The target was an AcrR family transcriptional regulator from Microbacteriaceae.

Target sequence: MTTVPAEGRNARRKERTRAALVRAAQELLATGHAHDASIKAITELADVGFGSFFNHFENKAELFDAALTEVAQRYEEWLDERLSGVTDPLRRLSLSIRYTGRLHLSHPEQAHLLIGQYTALYAGKAPLDGRIRADVAGAMASLSPTIPRGPSTEISAMGSIGAVLAAASTLPEEDRAQLADSLVADVLRLIGADDAVIAELLGESLG

Starting minibinder sequence: MDEEEREEIMELLRSEEKGARDMKRRAKELYDIVKKNGPDNEEILKFLEATIKFMQKEIDGLKEEREEVEKSE

Predicted complex (target, then binder):
């Protein structure tokens, strides 16, 4: 009889401690206190020992990068579920924008944290979420399969989506969906779609 | 490049420029709405300002690209 529980329990305890640190970091990001938080304050918020921090992270920057990466991964999973079976690139982008604009309804803290990632686009940093970026790129390629497109158009489309997400956080629920739907037209024009394509895509209901 | 290909590029550039102008206008409208909605939206307002500036840069660049295509005749 060989017990494995000590190593398994230890691994589970380490993962709980790491998750607690990541959750504390996400809270600090959401409340605007990430820049000023000491490692001691982070570990106190996470209800873990001070030394436990260094078992998981070399510094605060590594922790906050992990926190934002987790937010982006959960967003990608959420969006992937909603886009399941949709293969047309323009339809994927339209639905991506409309669902993302509605993220505040179901995941308001996650939506808030993503706003910061879209800000980095103007400085040339790729967003942590790869799904909506892929949808933008696919739509652009679909519209101009033989004409190369510059990277600034992609950045403009992504930044515009982020701006609408950020603004939607301050609006009543009924206005958020309308804003997201009107953004579809704006983004599609930005990447080169004509009015007939836009009208067809906007005629589709969110099932 | 032939005439048909050049016209396709010009139409794409005109559409992109219109989209950038429309998005710049939308970001300005959103800025005003967000500013009225409360005092704790400074991060969002900064992001909208950055969006407005980036859209202007995009408009300027698209005009330059259009002029270059016209000169390639």
């Amino acid at each position: 009889m060989t017990t494995v529980p000590a190593e398994g329990r230890n691994a589970r305890r380490k993962e709980r401690t790491r998750a607690a640190l990541v959750r504390a970091a996400q809270e600090l990001l959401a409340t605007g206190h990430a820049h000023d938080a000491s490692i001691k304050a982070i570990t106190e918020l996470a209800d873990v020992g001070f030394g436990s921090f260094f078992n998981h992270f070399e510094n605060k920057a590594e922790l906050f990068d992990a926190a934002l990466t987790e937010v982006a991964q959960r967003y990608e999973e959420w969006l992937d579920e909603r886009l399941s079976g949709v293969t047309d690139p323009l339809r994927r982008l339209s639905l991506s924008i409309r669902y993302t604009g509605r993220l505040h309804l179901s995941h308001p803290e996650q939506a808030h944290l993503l706003i910061g990632q879209y800000t980095a686009l103007y400085a040339g940093k790729a967003p942590l979420d790869g799904r909506i970026r892929a949808d933008v790129a696919g739509a652009m390629a679909s519209l101009s399969p033989t004409i190369p497109r510059g990277p600034s158009t992609e950045i403009s489309a992504m930044g515009s989506i982020g701006a609408v997400l950020a603004a939607a956080s301050t609006l009543p629920e009924e206005d958020r969906a309308q804003l997201a739907d009107s953004l579809v037209a704006d983004v599609l024009r930005l990447i080169g779609a004509d009015d007939a394509v836009i009208a067809e895509l906007l005629g589709e209901s969110l099932g | 490049m032939d005439e048909e290909e050049r016209e396709e590029i010009m139409e794409l550039l005109r559409s992109e420029e219109k989209g950038a102008r429309d998005m710049k206008r939308r970001a300005k409208e959103l800025y005003d709405i967000v500013k009225k909605n409360g005092p704790d939206n400074e991060e969002i307002l900064k992001f909208l300002e950055a969006t407005i500036k980036f859209m202007q840069k995009e408009i300027d660049g698209l005009k330059e690209e259009r002029e270059e295509v016209e000169k390639s005749e």

All structures and binding outcomes described here were predicted by computation, not measured.

Trial 1 checked the binder replacements R26A and E43S in silico, and they looked like a large downgrade from the starting design, which remained the template. R26, on the binder's first helix, had formed a salt bridge with target D186 and a hydrogen bond with target S182, whereas E43, on the second helix, had no consistent partner. The variant could not be placed reliably on the target. Losing the arginine was the likelier cause, though neither replacement was tested alone.

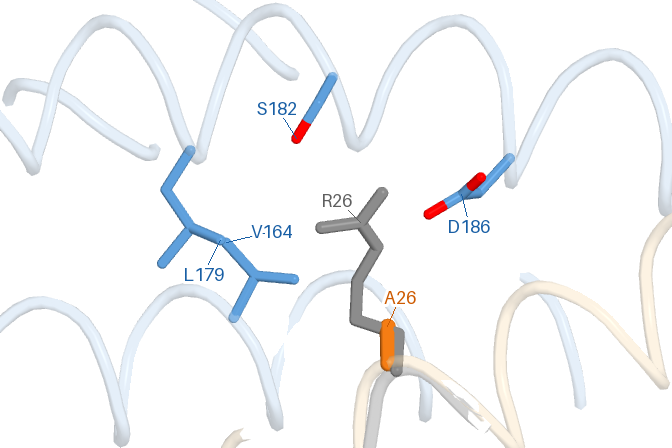
R26A overlaid on the earlier design's pose, with the old side chain gray, the new one orange, and target V164, L179, S182 and D186 blue. In every panel, a dashed line is a polar contact in that particular model; the text counts only contacts that most of the models share.

Introduced into the binder's second helix in trial 2, I44M gave a severely compromised predicted affinity. Isoleucine had rested against target A166 and A167, but methionine kept only A166. Farther away, binder R26 lost its hydrogen bond to target S182, and binder A50 and E58 lost packing. The longer, more flexible side chain may have changed how the whole binder sat.

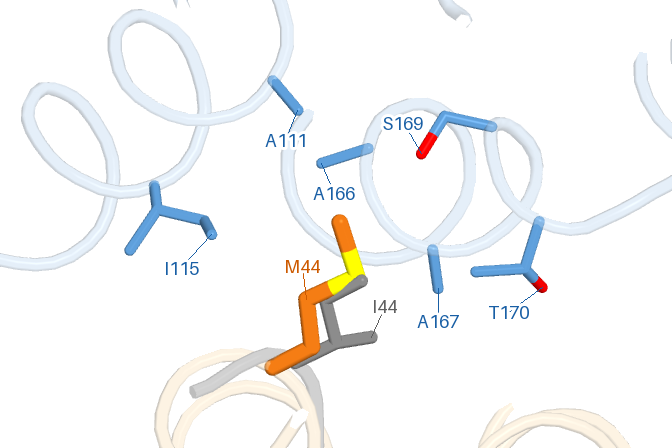
I44M beside target I115, A166, A167 and T170.

I'd call trial 3's R26Y a heavy loser for predicted binding. Tyrosine lay against target L183 but reproduced neither the salt bridge to D186 nor the hydrogen bond to S182. A neutral aromatic ring was apparently a poor substitute for a positive charge beside the target's aspartate.

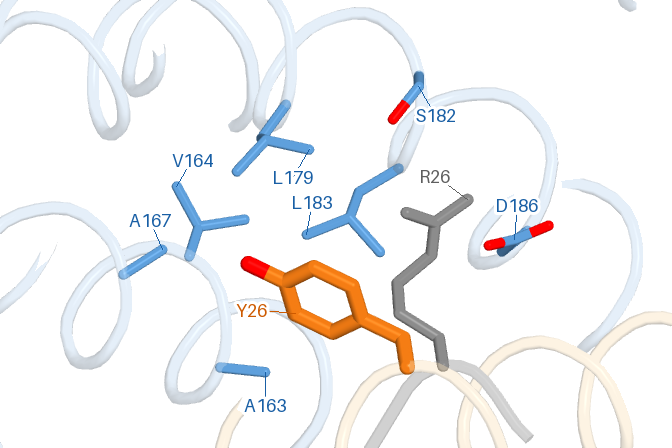
R26Y among target L179, S182, L183 and D186.

In trial 4, the computed binding outcome for I9V with A20L, compared with the template, was a wash. On the first helix, shortening I9 gave up its contact with target I147, while leucine at position 20 packed against target S152 and L190, where alanine had only grazed L190. Binder E16 also traded its salt bridge with target R149 for packing. Gains and losses may have cancelled, and neither replacement was kept.

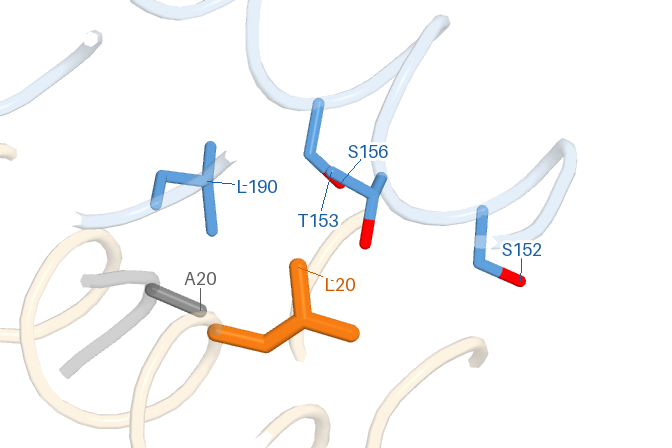
A20L with target S152, T153, S156 and L190.

Against the template, the R26M variant of trial 5 lost on predicted affinity. Methionine found packing against target S160 and L183, and the setback was smaller than with tyrosine. It resembles arginine's flexible stem without the charged tip, so the result again suggested that the polar bonds to target S182 and D186 mattered.

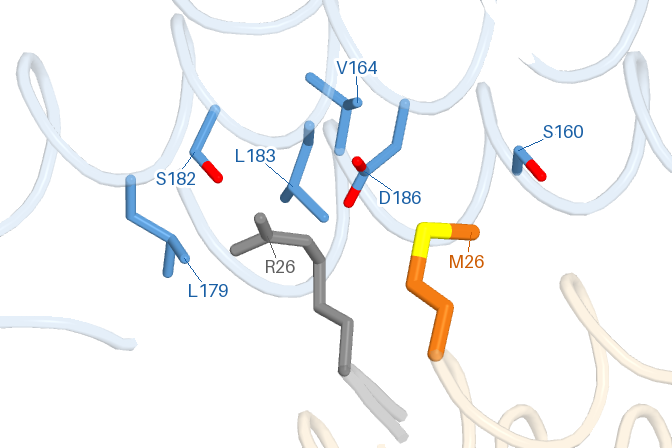
R26M near target S160, S182, L183 and D186.

With L12V, S15N and I33M in trial 6, the binder was predicted to grip the target less well. Binder L12 had packed against target R149 and G192, but the shorter valine hardly reached R149. Asparagine at position 15 lost serine's hydrogen bond to the target's R189 backbone. Farther along the first helix, M33 made fuller contact with target L171, which apparently did not compensate, although the individual effects could not be separated.

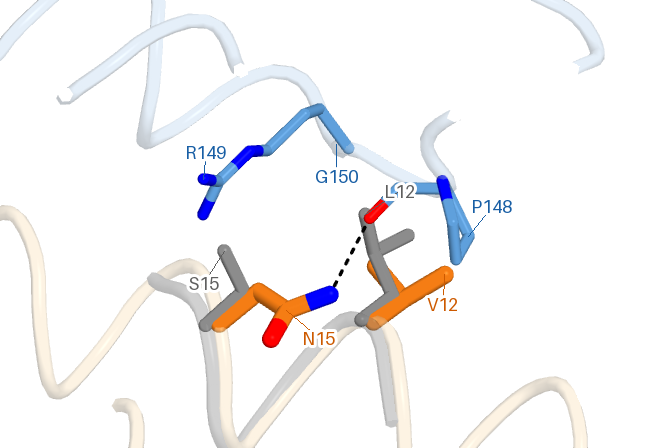
L12V and S15N near target P148, R149 and G150, with the old binder overlaid on the new pose.

Trial 7 checked E8D, E16V and D22E in silico, and the set looked like an upgrade. Binder position 16 exchanged a salt bridge with target R149 for packing against R149 and L190. D8 no longer reached target I147, though binder L13 now did, and E22 only brushed target D186. More nonpolar contact between the first helix and the target loop around I147 was a plausible explanation, but no single replacement could take the credit. All three entered the template.

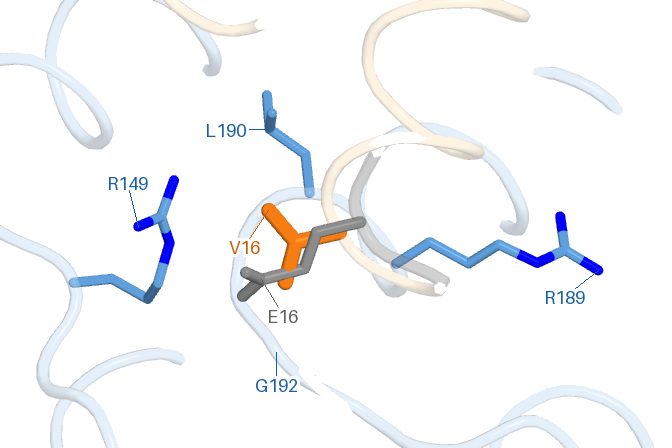
E16V near target R149, R189, L190 and G192, with the old binder overlaid on the new pose.

Introduced into this new template in trial 8, R26K improved the predicted affinity and was carried forward. Lysine preserved the salt bridge with target D186 and the packing against L179, added V164, and restored the hydrogen bond to S182 that had lapsed in trial 7. Unlike alanine, tyrosine and methionine, it retained the positive charge, and its compact tip probably fitted between the target's serine and aspartate better than arginine's broad one.

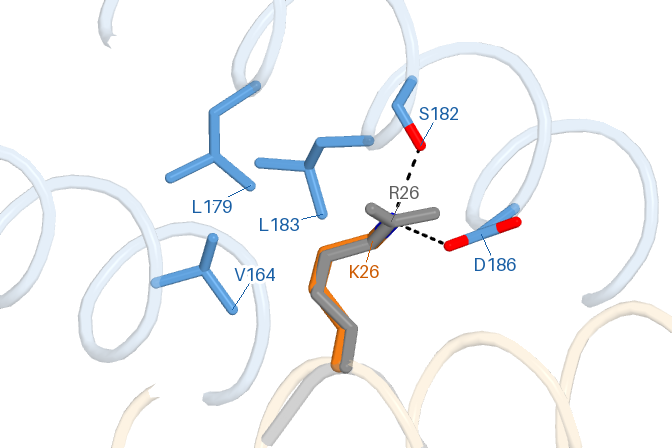
R26K among target V164, L179, S182 and D186.

I'd call M23G with F47A, in trial 9, neutral for predicted binding. Binder M23 had covered target S160, L183, D186 and V187, and glycine surrendered nearly all of that. On the second helix, A47 touched target Y122 and A163, where phenylalanine had touched T119 and Y122. Binder A50 and T51 gained contacts with target Y122, and binder E58 gained a hydrogen bond to the target's T153 backbone. Better seating of one helix may have offset lost packing on the other. The template was unchanged.

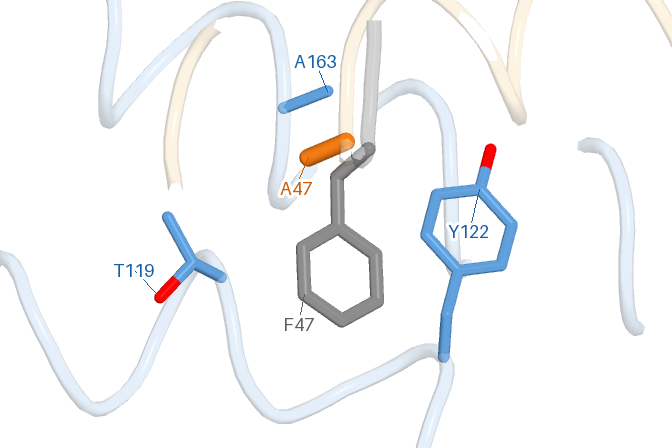
F47A facing target T119, Y122 and A163.

In trial 10, the modelled binding outcome for V16Q, relative to the template, was a wash. Valine had offered only packing against target R149 and L190, whereas glutamine's amide hydrogen-bonded to the backbone of target P148 and L190. However, binder I9 came away from target T146 and I147, perhaps offsetting the new bonds, and the template stayed as it was.

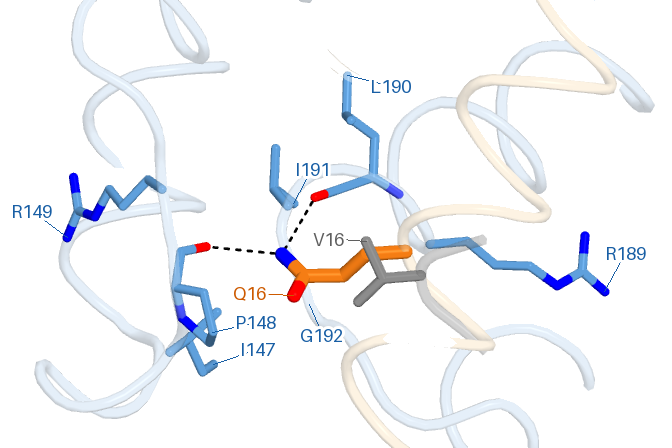
V16Q beside target P148, R149, L190 and G192.

Against the template, the trial 11 variant combining V16Q and F47A won on predicted affinity. Q16 again bridged the backbones of target P148 and L190, while A47 sat against target T119 and A163. Binder A50 and T51 gained contacts with target Y122, suggesting that removing the bulky ring let the second helix settle in. V16Q alone had been neutral, as had F47A alongside M23G, so the gain came either from F47A with M23 intact or from the pairing. Both replacements joined the template.

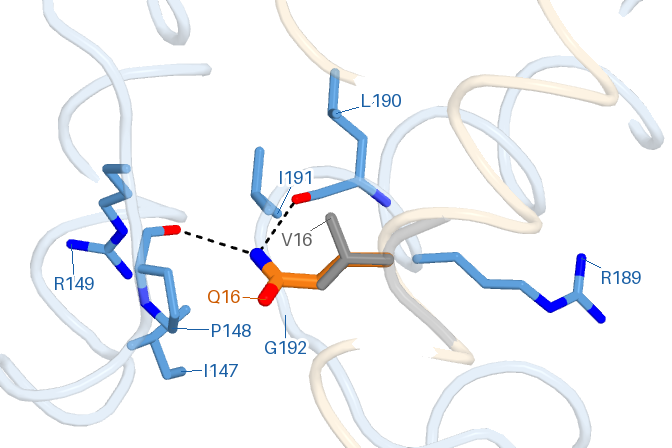
V16Q with target I147, P148, L190 and G192.

With Q16L, N37Y and E58Y in trial 12, the binder had a weaker predicted hold on the target. L16 touched target I147 but could not make glutamine's hydrogen bonds, and Y37 lost asparagine's bond to the target's T170 backbone. Y58 found the backbone of target L190 but gave up glutamate's hydrogen bonds to T153 and S156. Each replacement removed polar contacts that depend on side-chain length and geometry, so any of them could have contributed.

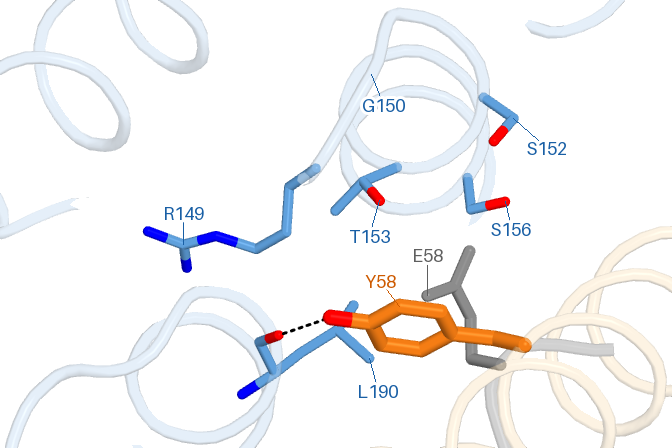
E58Y near target S152, T153, S156 and L190.

Checked in silico in trial 13, L48R with L62M looked like a major downgrade. Binder L48 had lain across target A163 and A167, and arginine kept only A163. M62 merely skimmed target L190 from a position that had made no lasting contact, while binder L30, E43 and I44 each lost some packing. Placing a charge against the target's nonpolar alanine patch was the likelier problem, though it was not isolated.

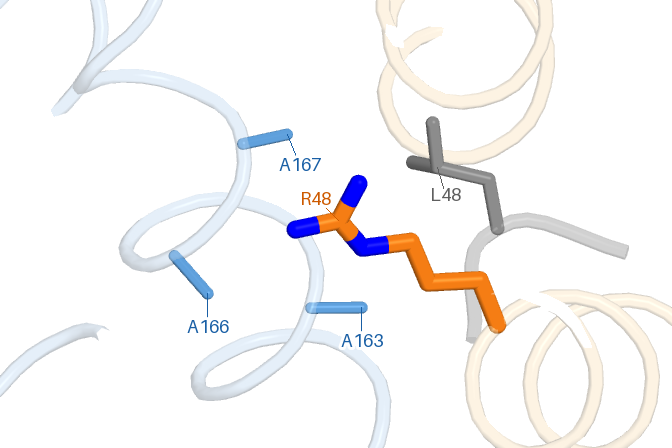
L48R facing target A163, A166 and A167.

Introduced together in trial 14, L48F and A50S compromised the predicted affinity. F48 contacted target A163 and A166 instead of A163 and A167, and S50 still touched target Y122, as alanine had. Nearby, binder I44 lost target A167, binder A47 lost target A163, and the backbone of binder T51 lost its hydrogen bond to target Y122. The larger ring may have propped the helix away, although a cost from the more polar serine could not be excluded.

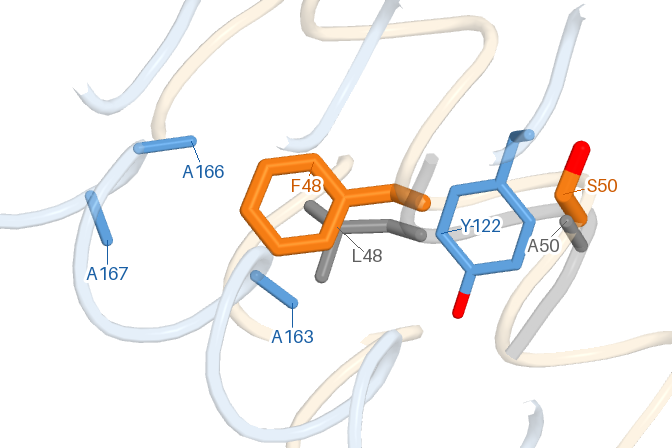
L48F and A50S with target Y122, A163, A166 and A167.

I'd call trial 15's K18Q neutral for predicted binding. Lysine on the first helix had placed a positive charge near target R189, and glutamine removed that charge while keeping the packing. Any repulsion was probably too mild to matter, and the template retained K18.

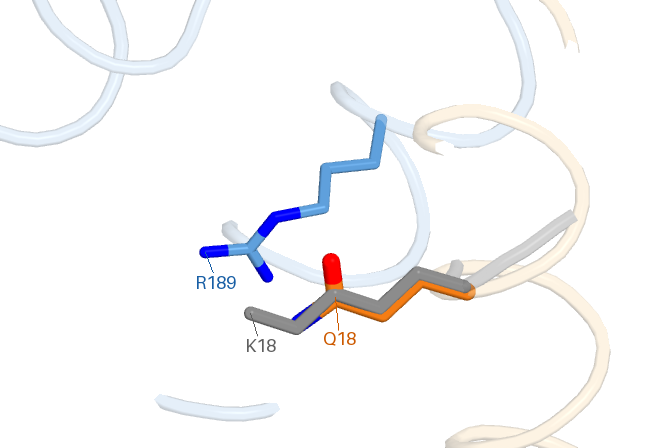
K18Q beside target R189.

In trial 16, the computed binding outcome for L12Y, set against the template, was a wash. Leucine had contacted target I147 and G192, and tyrosine kept I147 while exchanging G192 for P148. These target loops seemed to accommodate a larger side chain without rewarding it, and the replacement was not adopted.

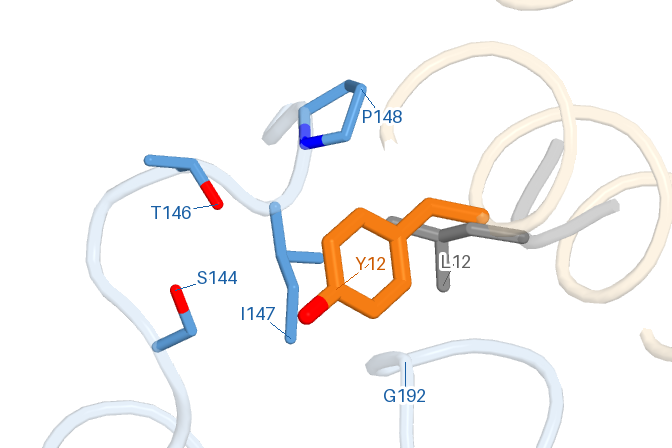
L12Y near target I147, P148 and G192.

The best design overall was the template from trial 11. It differed from the start by E8D, E16Q, D22E, R26K and F47A, and was predicted to bind far better, with a confidently modelled interface.

Final binder sequence: MDEEEREDIMELLRSQEKGAREMKRKAKELYDIVKKNGPDNEEILKALEATIKFMQKEIDGLKEEREEVEKSE

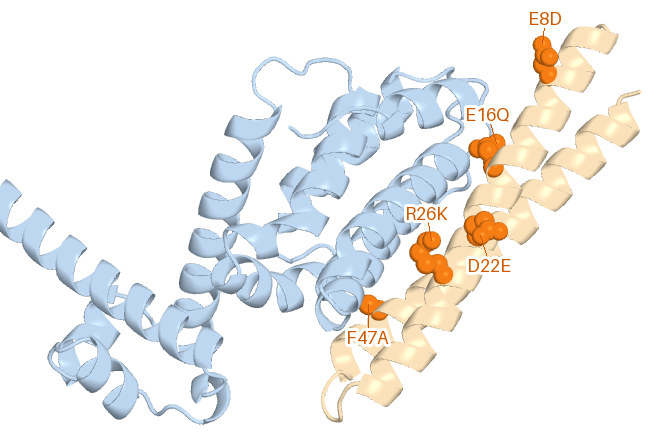
The whole final complex, with the target pale blue, the binder pale orange, and side chains that differ from the start as orange spheres.

On the binder's first helix, the predictions favored a positive charge at position 26, preferably lysine, to engage target D186 and S182. Nonpolar M23, L30 and V34 supplied the surrounding packing. Toward the target's loops, the favored arrangement had a sizeable side chain at binder position 12 and a glutamine at 16 reaching the backbone of target P148 and L190, although that glutamine gave no gain alone. Binder position 18 accepted lysine or glutamine.

On the second helix, the predictions favored aliphatic I44 and L48 against the target's A163, A166 and A167 patch, with alanine at binder position 47 and small A50 and T51 beside target Y122. The best design also kept hydrogen bonds from binder E58 to target T153 and S156, and from N37 on the first helix to target T170. The clearest things to avoid were an uncharged residue at binder position 26 and methionine at 44. Evidence from combined replacements also argued against charge or aromatic bulk at 48, shortening L12 while replacing S15, and exchanging the hydrogen-bonding side chains at 16, 37 and 58 for more hydrophobic ones.